The target is a cytoplasmic protein from Thalassospira xianhensis.

Target sequence: MQNIESPWTTASLKTAFEESSLIDSEEFKVEIVDGASPVLKVTANEFGDIELYVSVVEEQILTSVLLCKRSDIAEQAELEGMMLRNHKTILPLSAFGITTVAGEEWYEIFGAMSARSPISAFVTEVRTIANNAVEVVTELLADLMVQQAA

Starting nanobody binder: QVQLVESGGGLVQAGGSLRLSCAASESSFSEYIMGWFRQAPGPEREFVATILKSGGNTYYRNSVKGRFTISRDNAKNTVYLQMNNMKPEDTAVYYCAAIRLGGTGPLYATFYWGQGTQVTVSS

Predicted starting complex, target first:
């Protein structure tokens, strides 16, 4: 009971994740990327080496995959409408969003959860978001592949 | 750079089965996501199935779910597509793809394509 009341820090979350028996060997690689405001970079090796960024902000764990720059999409309003209307159905445990990185807007898949969640919930969140990202790439790139000859 | 060669295409009766193979020229095969795509006469190339590096995770176009199975043998550098209960609408040139996602921004993927194999389903 007492340990459920303690919020994760970035460091304690990293350790608990790396030591969890719930992840397969070599499934994920985890690094701390900031010293003053540490963020975890989780490389999902089994999910095409997609990079997830995890931060603990107050009582919240935020997990994000950056998909592509907003500026690279021609029909932004149409895509954003599709995302908002459908992400509840097509993105378990996550949502589409727009975030700013170095002055540039990016589409993302992100999730937010309590920093007091058991480690099993965080493992599920990371794996689910990684899977969601691969699925979105597969569906979104199908039409683009018709136009990209090797 | 990886080179891909598809085989196993041909003519099949509706309701029949066919198995496609795609052999890769490169020992780094296990590092790619592998996929099958198809192009019917005239229209755009469409996603059929993908399989992650370990073979444990697979993704399918809804219209083939339950009928088609993607698998891979990393020791043989080969990916397969088992197609069951085939329908005339499955008629297409089938292409194998090796896919490397971008680390940041997986929608910036690089695709390496095979030359394609014709599959024809007669009624």
């Amino acid at each position: 009971m007492q340990n459920i009341e303690s919020p994760w820090t970035t460091a304690s979350l990293k350790t608990a994740f790396e030591e969890s028996s719930l992840i397969d060997s070599e499934e994920f690689k985890v690094e701390i990327v900031d010293g003053a405001s540490p963020v975890l970079k989780v490389t999902a090796n089994e999910f095409g080496d997609i990079e997830l960024y995890v931060s603990v902000v107050e009582e919240q764990i935020l997990t994000s995959v950056l998909l592509c720059k907003r500026s690279d999409i021609a029909e932004q309003a149409e895509l954003e409408g599709m995302m908002l209307r459908n992400h509840k159905t097509i993105l378990p445990l996550s949502a589409f969003g727009i975030t700013t990185v170095a002055g540039e807007e990016w589409y993302e898949i992100f999730g937010a959860m309590s920093a007091r969640s058991p480690i099993s919930a965080f493992v599920t969140e990371v794996r689910t978001i990684a899977n969601n990202a691969v699925e979105v790439v597969t569906e979104l790139l199908a039409d683009l592949m018709v136009q990209q000859a090797a | 750079q990886v080179q891909l060669v598809e085989s196993g295409g041909g003519l099949v009766q509706a309701g029949g089965s066919l198995r496609l193979s795609c052999a890769a020229s490169e020992s780094s095969f296990s590092e790619y996501i592998m996929g099958w795509f198809r192009q019917a006469p005239g229209p755009e190339r469409e996603f059929v199935a993908t399989i992650l590096k370990s073979g444990g995770n697979t993704y399918y176009r809804n219209s083939v779910k339950g009928r088609f199975t993607i698998s891979r043998d990393n020791a043989k550098n080969t990916v397969y597509l088992q197609m069951n209960n085939m329908k005339p609408e499955d008629t297409a040139v089938y292409y194998c793809a090796a896919i490397r996602l971008g680390g940041t921004g997986p929608l910036y993927a690089t695709f390496y394509w095979g030359q394609g194999t014709q599959v024809t389903v007669s009624s």

All structures and binding outcomes below are computed predictions rather than measurements.

## Trial 1

Q: Binder Ser54 hydrogen-bonds to target Glu46, and binder Pro106 rests against target Ile50, Val65, Leu67 and Val137. What does Ser54Tyr/Pro106Glu do?

A: The variant is predicted to bind far worse, so the starting design remains the baseline. No reliable pose emerges. Burying a charge in that hydrophobic patch is probably costly, though the tyrosine may share the blame.

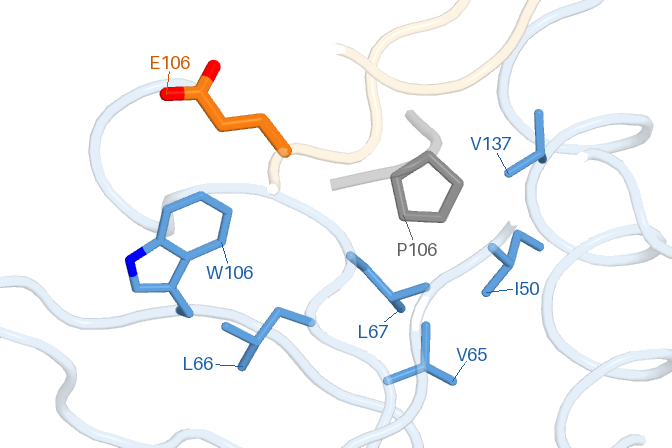
Pro106Glu, overlaid on the earlier pose near target Ile50, Leu67 and Val137, with the old side chain gray, the new one orange and target residues blue. These views use one predicted model apiece and draw its polar contacts as dashes; the text goes by what most predictions agree on, which may be fewer bonds.

## Trial 2

Q: Binder Gly103 makes a backbone hydrogen bond with target Glu51, while binder Pro106 occupies the hydrophobic patch. How does Gly103Lys/Pro106Arg fare?

A: Predicted binding is far worse, with no dependable pose, and the baseline stands. The patch may reject either charge, or the loop may need its glycine.

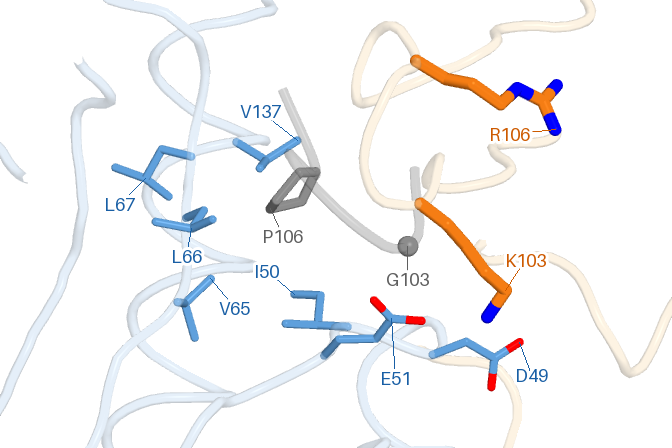
Gly103Lys/Pro106Arg, overlaid on the earlier pose near target Ile50, Glu51 and Leu67.

## Trial 3

Q: What about Pro106Val alone, at the binder position facing target Ile50, Val65, Leu67 and Val137?

A: It is predicted to bind better and becomes the baseline. Valine keeps all four contacts and adds backbone hydrogen bonds with target Leu66 and Leu67. Unlike proline, it has a backbone NH to offer the target's strand, which likely outweighs the hydrogen bonds that binder Gly103 and Thr104 lose to target Glu51.

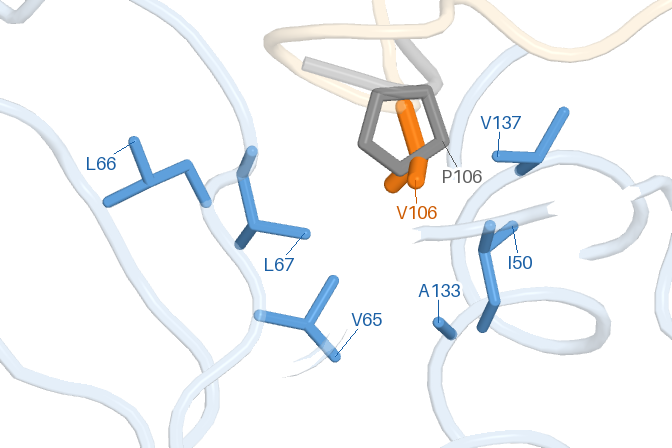
Pro106Val among target Ile50, Val65, Leu66, Leu67 and Val137.

## Trial 4

Q: Binder Ile99, in CDR3, only grazes target Val137 and Thr138. What follows from Ile99Asn?

A: The variant is predicted to bind far worse, lacks a reliable pose and is dropped. Such light contacts do not explain this; isoleucine may support the loop's shape.

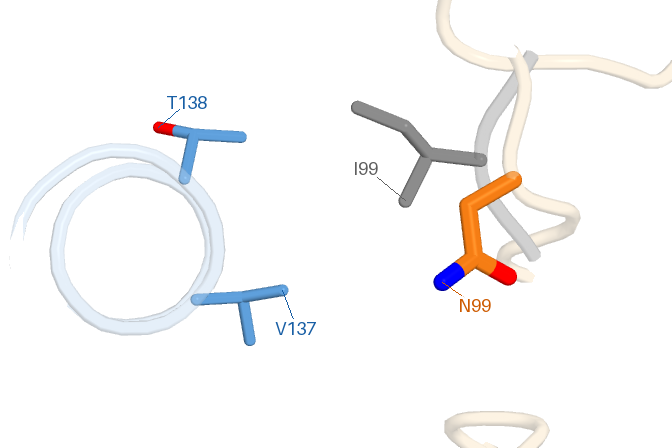
Ile99Asn, overlaid on the earlier pose beside target Val137 and Thr138.

## Trial 5

Q: Binder Gly56, in CDR2, hardly reaches target Glu46. What does Gly56Arg change?

A: Predicted binding is better, and the replacement is kept. The long, positive side chain forms a salt bridge with target Asp24, and binder Asn57 gains a hydrogen bond to target Glu46. Complementing these acidic loops plausibly drives the gain.

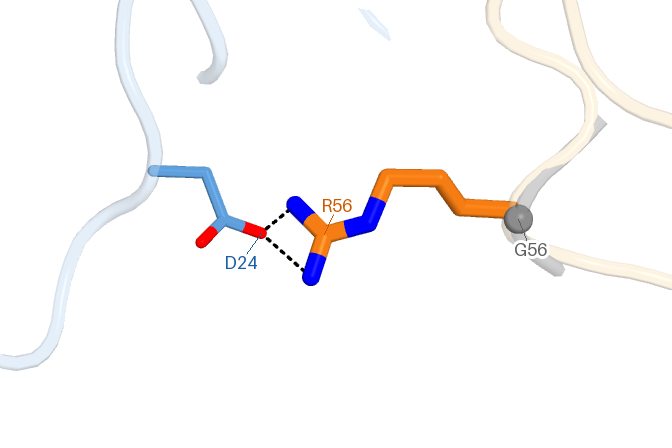
Gly56Arg with target Asp24.

## Trial 6

Q: Binder Asn57 now hydrogen-bonds to target Glu46. How does Asn57Arg compare?

A: It is predicted to bind about as well, so the baseline stays. Arginine trades that bond for a salt bridge with target Glu27 and packing against target Phe47 and Arg127. Repulsion from the latter may cancel the benefit.

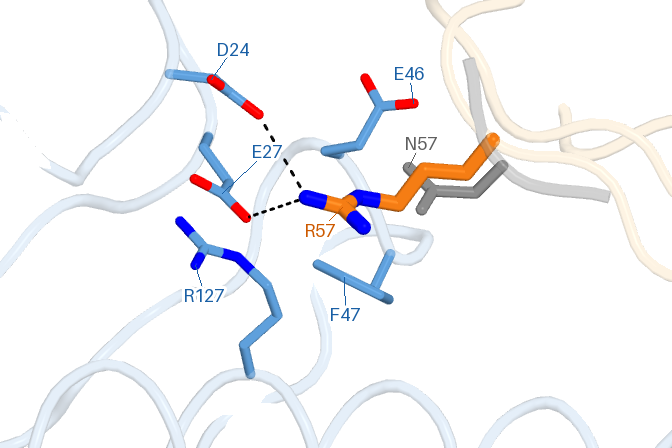
Asn57Arg near target Glu27, Glu46, Phe47 and Arg127.

## Trial 7

Q: Binder Thr104 leans on target Trp106. What is the effect of Thr104Ser?

A: Predicted binding hardly moves, and threonine stays. Serine only brushes target Leu66 and Trp106, suggesting that the missing methyl group contributes little.

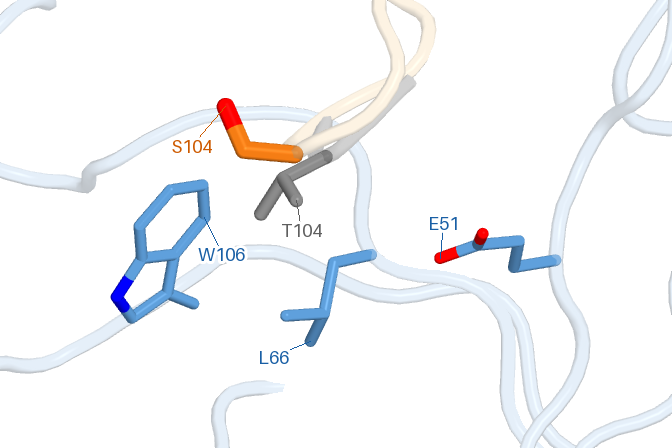
Thr104Ser beside target Leu66 and Trp106.

## Trial 8

Q: Binder Ile33, in CDR1, sits against target Gly48 and Val134. What happens with Ile33Phe?

A: This variant is predicted to bind worse and is set aside. The ring adds contact with target Phe47, but binder Leu52 loses target Val134 and binder Asn57 loses its bond to target Glu46. The extra bulk may displace CDR2.

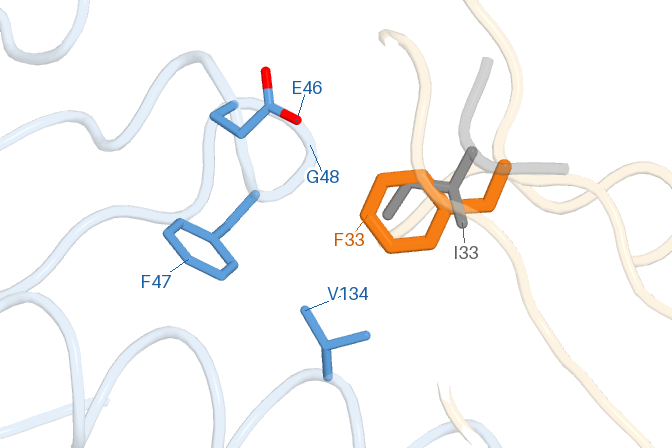
Ile33Phe near target Phe47, Gly48 and Val134.

## Trial 9

Q: Binder Lys53 packs against target Asn45 and Glu46, hydrogen-bonds to the former's backbone and forms a salt bridge with target Asp49. What does Lys53Arg do?

A: It is predicted to bind better and joins the baseline. Arginine keeps both polar links and shifts its packing to target Gly48. Its broad, flat tip may fit this loop more closely.

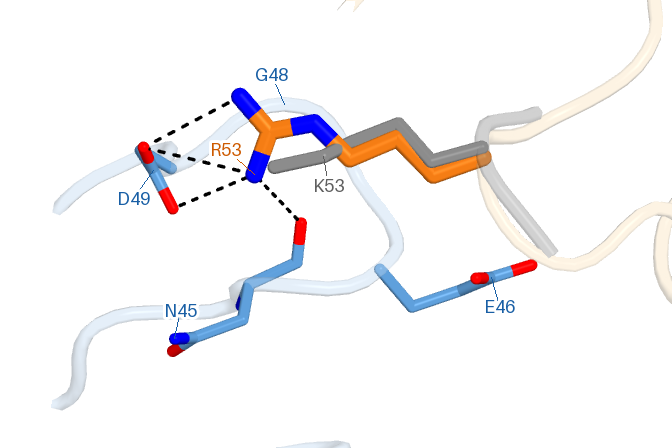
Lys53Arg with target Asn45, Glu46, Gly48 and Asp49.

## Trial 10

Q: Binder Arg56 pairs with target Asp24. Binder Leu107 bonds to the backbone of target Leu67 and contacts target Leu67, Cys68, Val137 and Met145. How does Arg56Tyr/Leu107Phe fare?

A: Predicted binding is about level, and neither replacement is kept. Tyrosine loses the salt bridge. Phenylalanine retains the backbone bond and most of the packing, exchanging target Met145 for Val136 and Leu140. A gain may offset a loss, or both effects may be small.

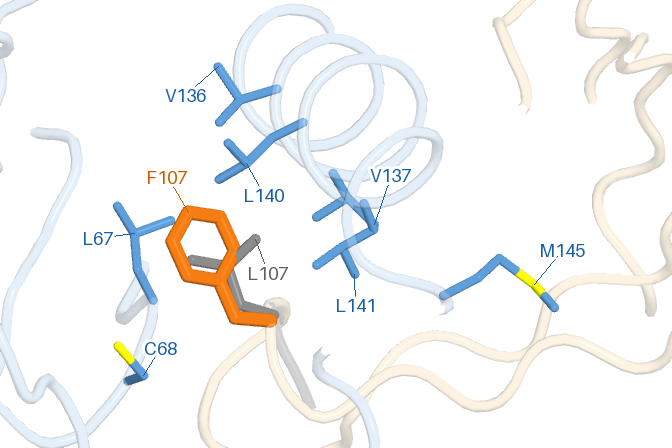
Leu107Phe among target Leu67, Cys68, Val136, Val137 and Leu140.

## Trial 11

Q: With binder Ile33 still against target Gly48 and Val134, what does Ile33Ala do?

A: It is predicted to bind far worse, so isoleucine stays. Alanine makes no lasting target contact, and binder Leu52, Arg53 and Ser54 each lose a contact with target Glu46 or Gly48. Given the phenylalanine result, this spot seems to need a medium-sized side chain.

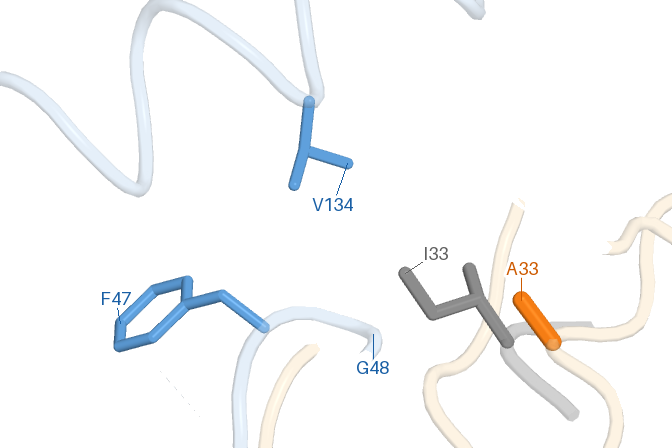
Ile33Ala near target Phe47, Gly48 and Val134.

## Trial 12

Q: Binder Leu52 touches target Glu46, Phe47 and Val134. What comes of Leu52Ile?

A: The prediction is essentially unchanged, as is the baseline. Isoleucine no longer reaches target Val134. Around target Glu46, two hydrogen bonds give way to new packing and a salt bridge from binder Arg56, perhaps an even trade.

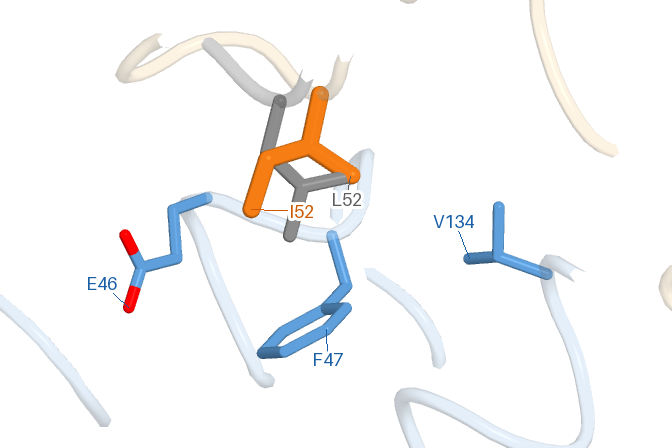
Leu52Ile beside target Glu46, Phe47 and Val134.

## Trial 13

Q: Binder Arg53 engages target Asn45, Gly48 and Asp49, while binder Val106 fills the hydrophobic patch and bonds to the target's strand. What does Arg53Lys/Val106Pro do?

A: The pair is predicted to bind far worse and is discarded. Lysine keeps the polar links, but proline loses the backbone bonds and only skims target Leu66 and Leu67. Both replacements undo earlier gains, so both probably contribute.

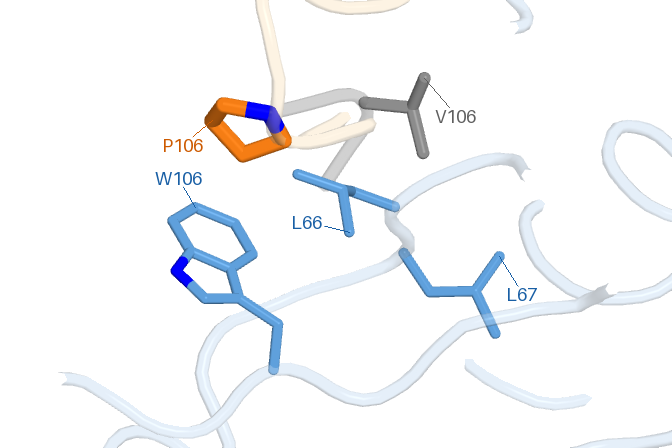
Val106Pro near target Leu66, Leu67 and Trp106, with the old binder overlaid on the new pose.

## Trial 14

Q: Binder Leu52 contacts target Glu46, Phe47 and Val134, and binder Asn57 bonds to target Glu46. How does Leu52Lys/Asn57Arg compare?

A: It is predicted to bind better, and both replacements enter the baseline. Lysine preserves leucine's packing while adding a hydrogen bond to target Asn131 and a salt bridge with target Glu135. Arginine bridges target Asp24 and Glu27, though it remains near target Arg127. Asn57Arg alone made little difference earlier, so the gain may come from lysine or from the combination.

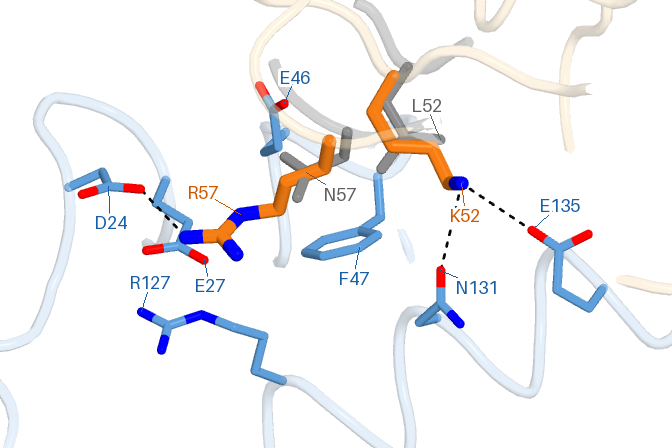
Leu52Lys/Asn57Arg with target Asp24, Glu27, Phe47, Arg127, Asn131 and Glu135.

## Trial 15

Q: Binder Arg57 bridges target Asp24 and Glu27, and binder Val106 holds target Ile50, Leu66, Leu67 and Val137. What follows from Arg57Asn/Val106Pro?

A: Predicted binding is worse, and the baseline holds. Asparagine regains the bond to target Glu46 but gives up both salt bridges. Proline loses the backbone bonds and packs against target Cys68 instead. Either loss could account for the decline.

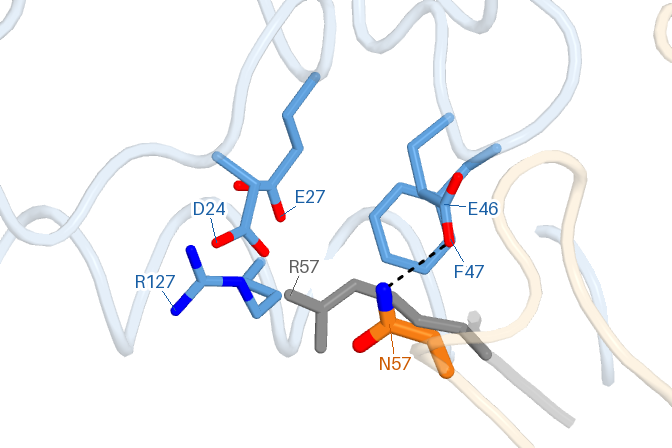
Arg57Asn near target Asp24, Glu27, Glu46 and Phe47.

## Trial 16

Q: Binder Leu107 packs against target Leu67, Cys68, Val137 and Leu141, with a backbone bond to the first. What does Leu107Thr do?

A: It is predicted to bind worse, so leucine stays. Only the backbone bond survives, and binder Tyr108 loses packing against target Asp72. Threonine is probably too short and polar for a space that accommodates leucine or phenylalanine.

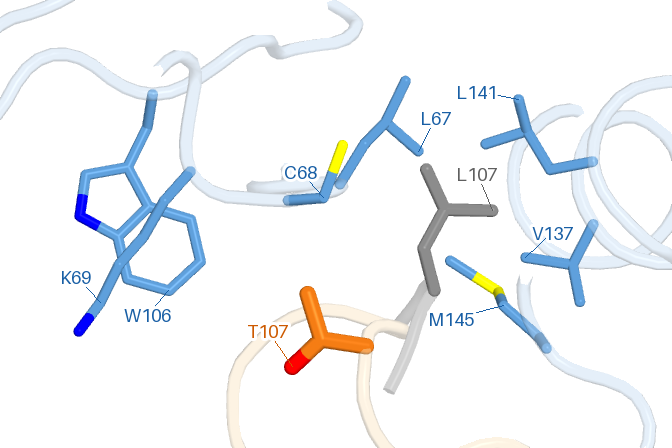
Leu107Thr near target Leu67, Cys68, Val137 and Leu141.

## Trial 17

Q: Binder Leu101 rests on target Ile50 and Val137. What changes with Leu101Phe?

A: Predicted binding is much the same, and the replacement is not kept. The ring also reaches target Gly48 and Val134, but binder Ile33 loses the latter, so packing may simply be redistributed.

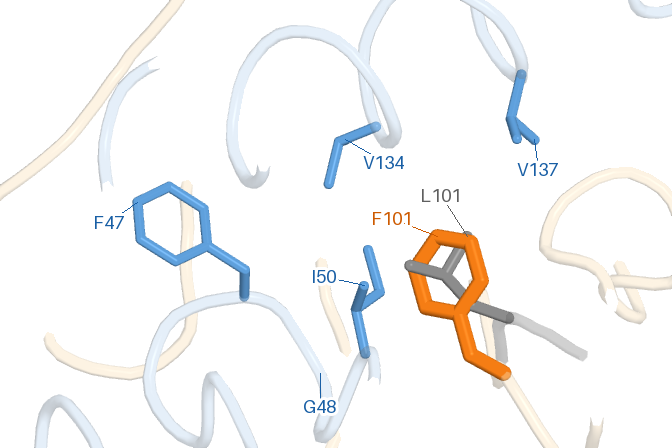
Leu101Phe among target Gly48, Ile50, Val134 and Val137.

## What the target wants

The best design comes from trial 14 and carries Leu52Lys/Lys53Arg/Gly56Arg/Asn57Arg/Pro106Val. It is predicted to bind far better than the start, with a confidently modelled interface.

Final sequence: QVQLVESGGGLVQAGGSLRLSCAASESSFSEYIMGWFRQAPGPEREFVATIKRSGRRTYYRNSVKGRFTISRDNAKNTVYLQMNNMKPEDTAVYYCAAIRLGGTGVLYATFYWGQGTQVTVSS

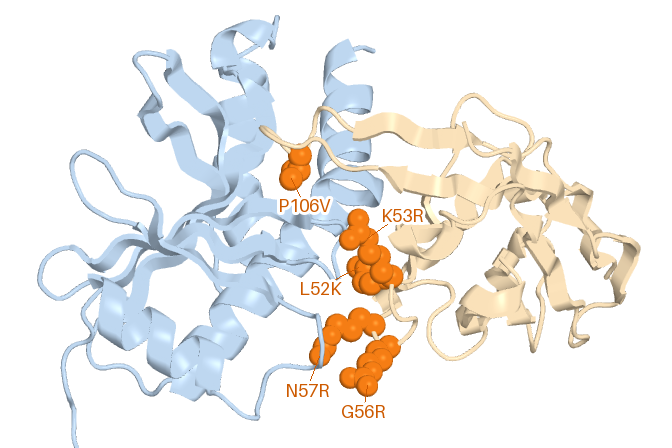
The final complex, with the target pale blue, the binder pale orange and side chains that differ from the start as orange spheres.

The predictions favor a hydrophobic CDR3 against target Ile50, Leu67, Cys68 and Val137. Binder position 106 suits valine, with its backbone free to bond to the target's strand, and position 107 suits a large nonpolar residue. Binder Leu101 extends this packing, while binder Tyr108 hydrogen-bonds to target Lys69 and Asp72.

In CDR2, they favor long, positive side chains: binder Lys52 facing target Glu135, binder Arg53 facing target Asp49, and binder Arg57 facing target Asp24 and Glu27. Binder Arg56 helped when introduced but has no clear contact in the final model.

They also favor keeping isoleucine at binder positions 33 and 99. The choices to avoid are a much smaller or bulkier residue at 33, asparagine at 99, a small polar residue at 107, and proline or, probably, any charge at 106.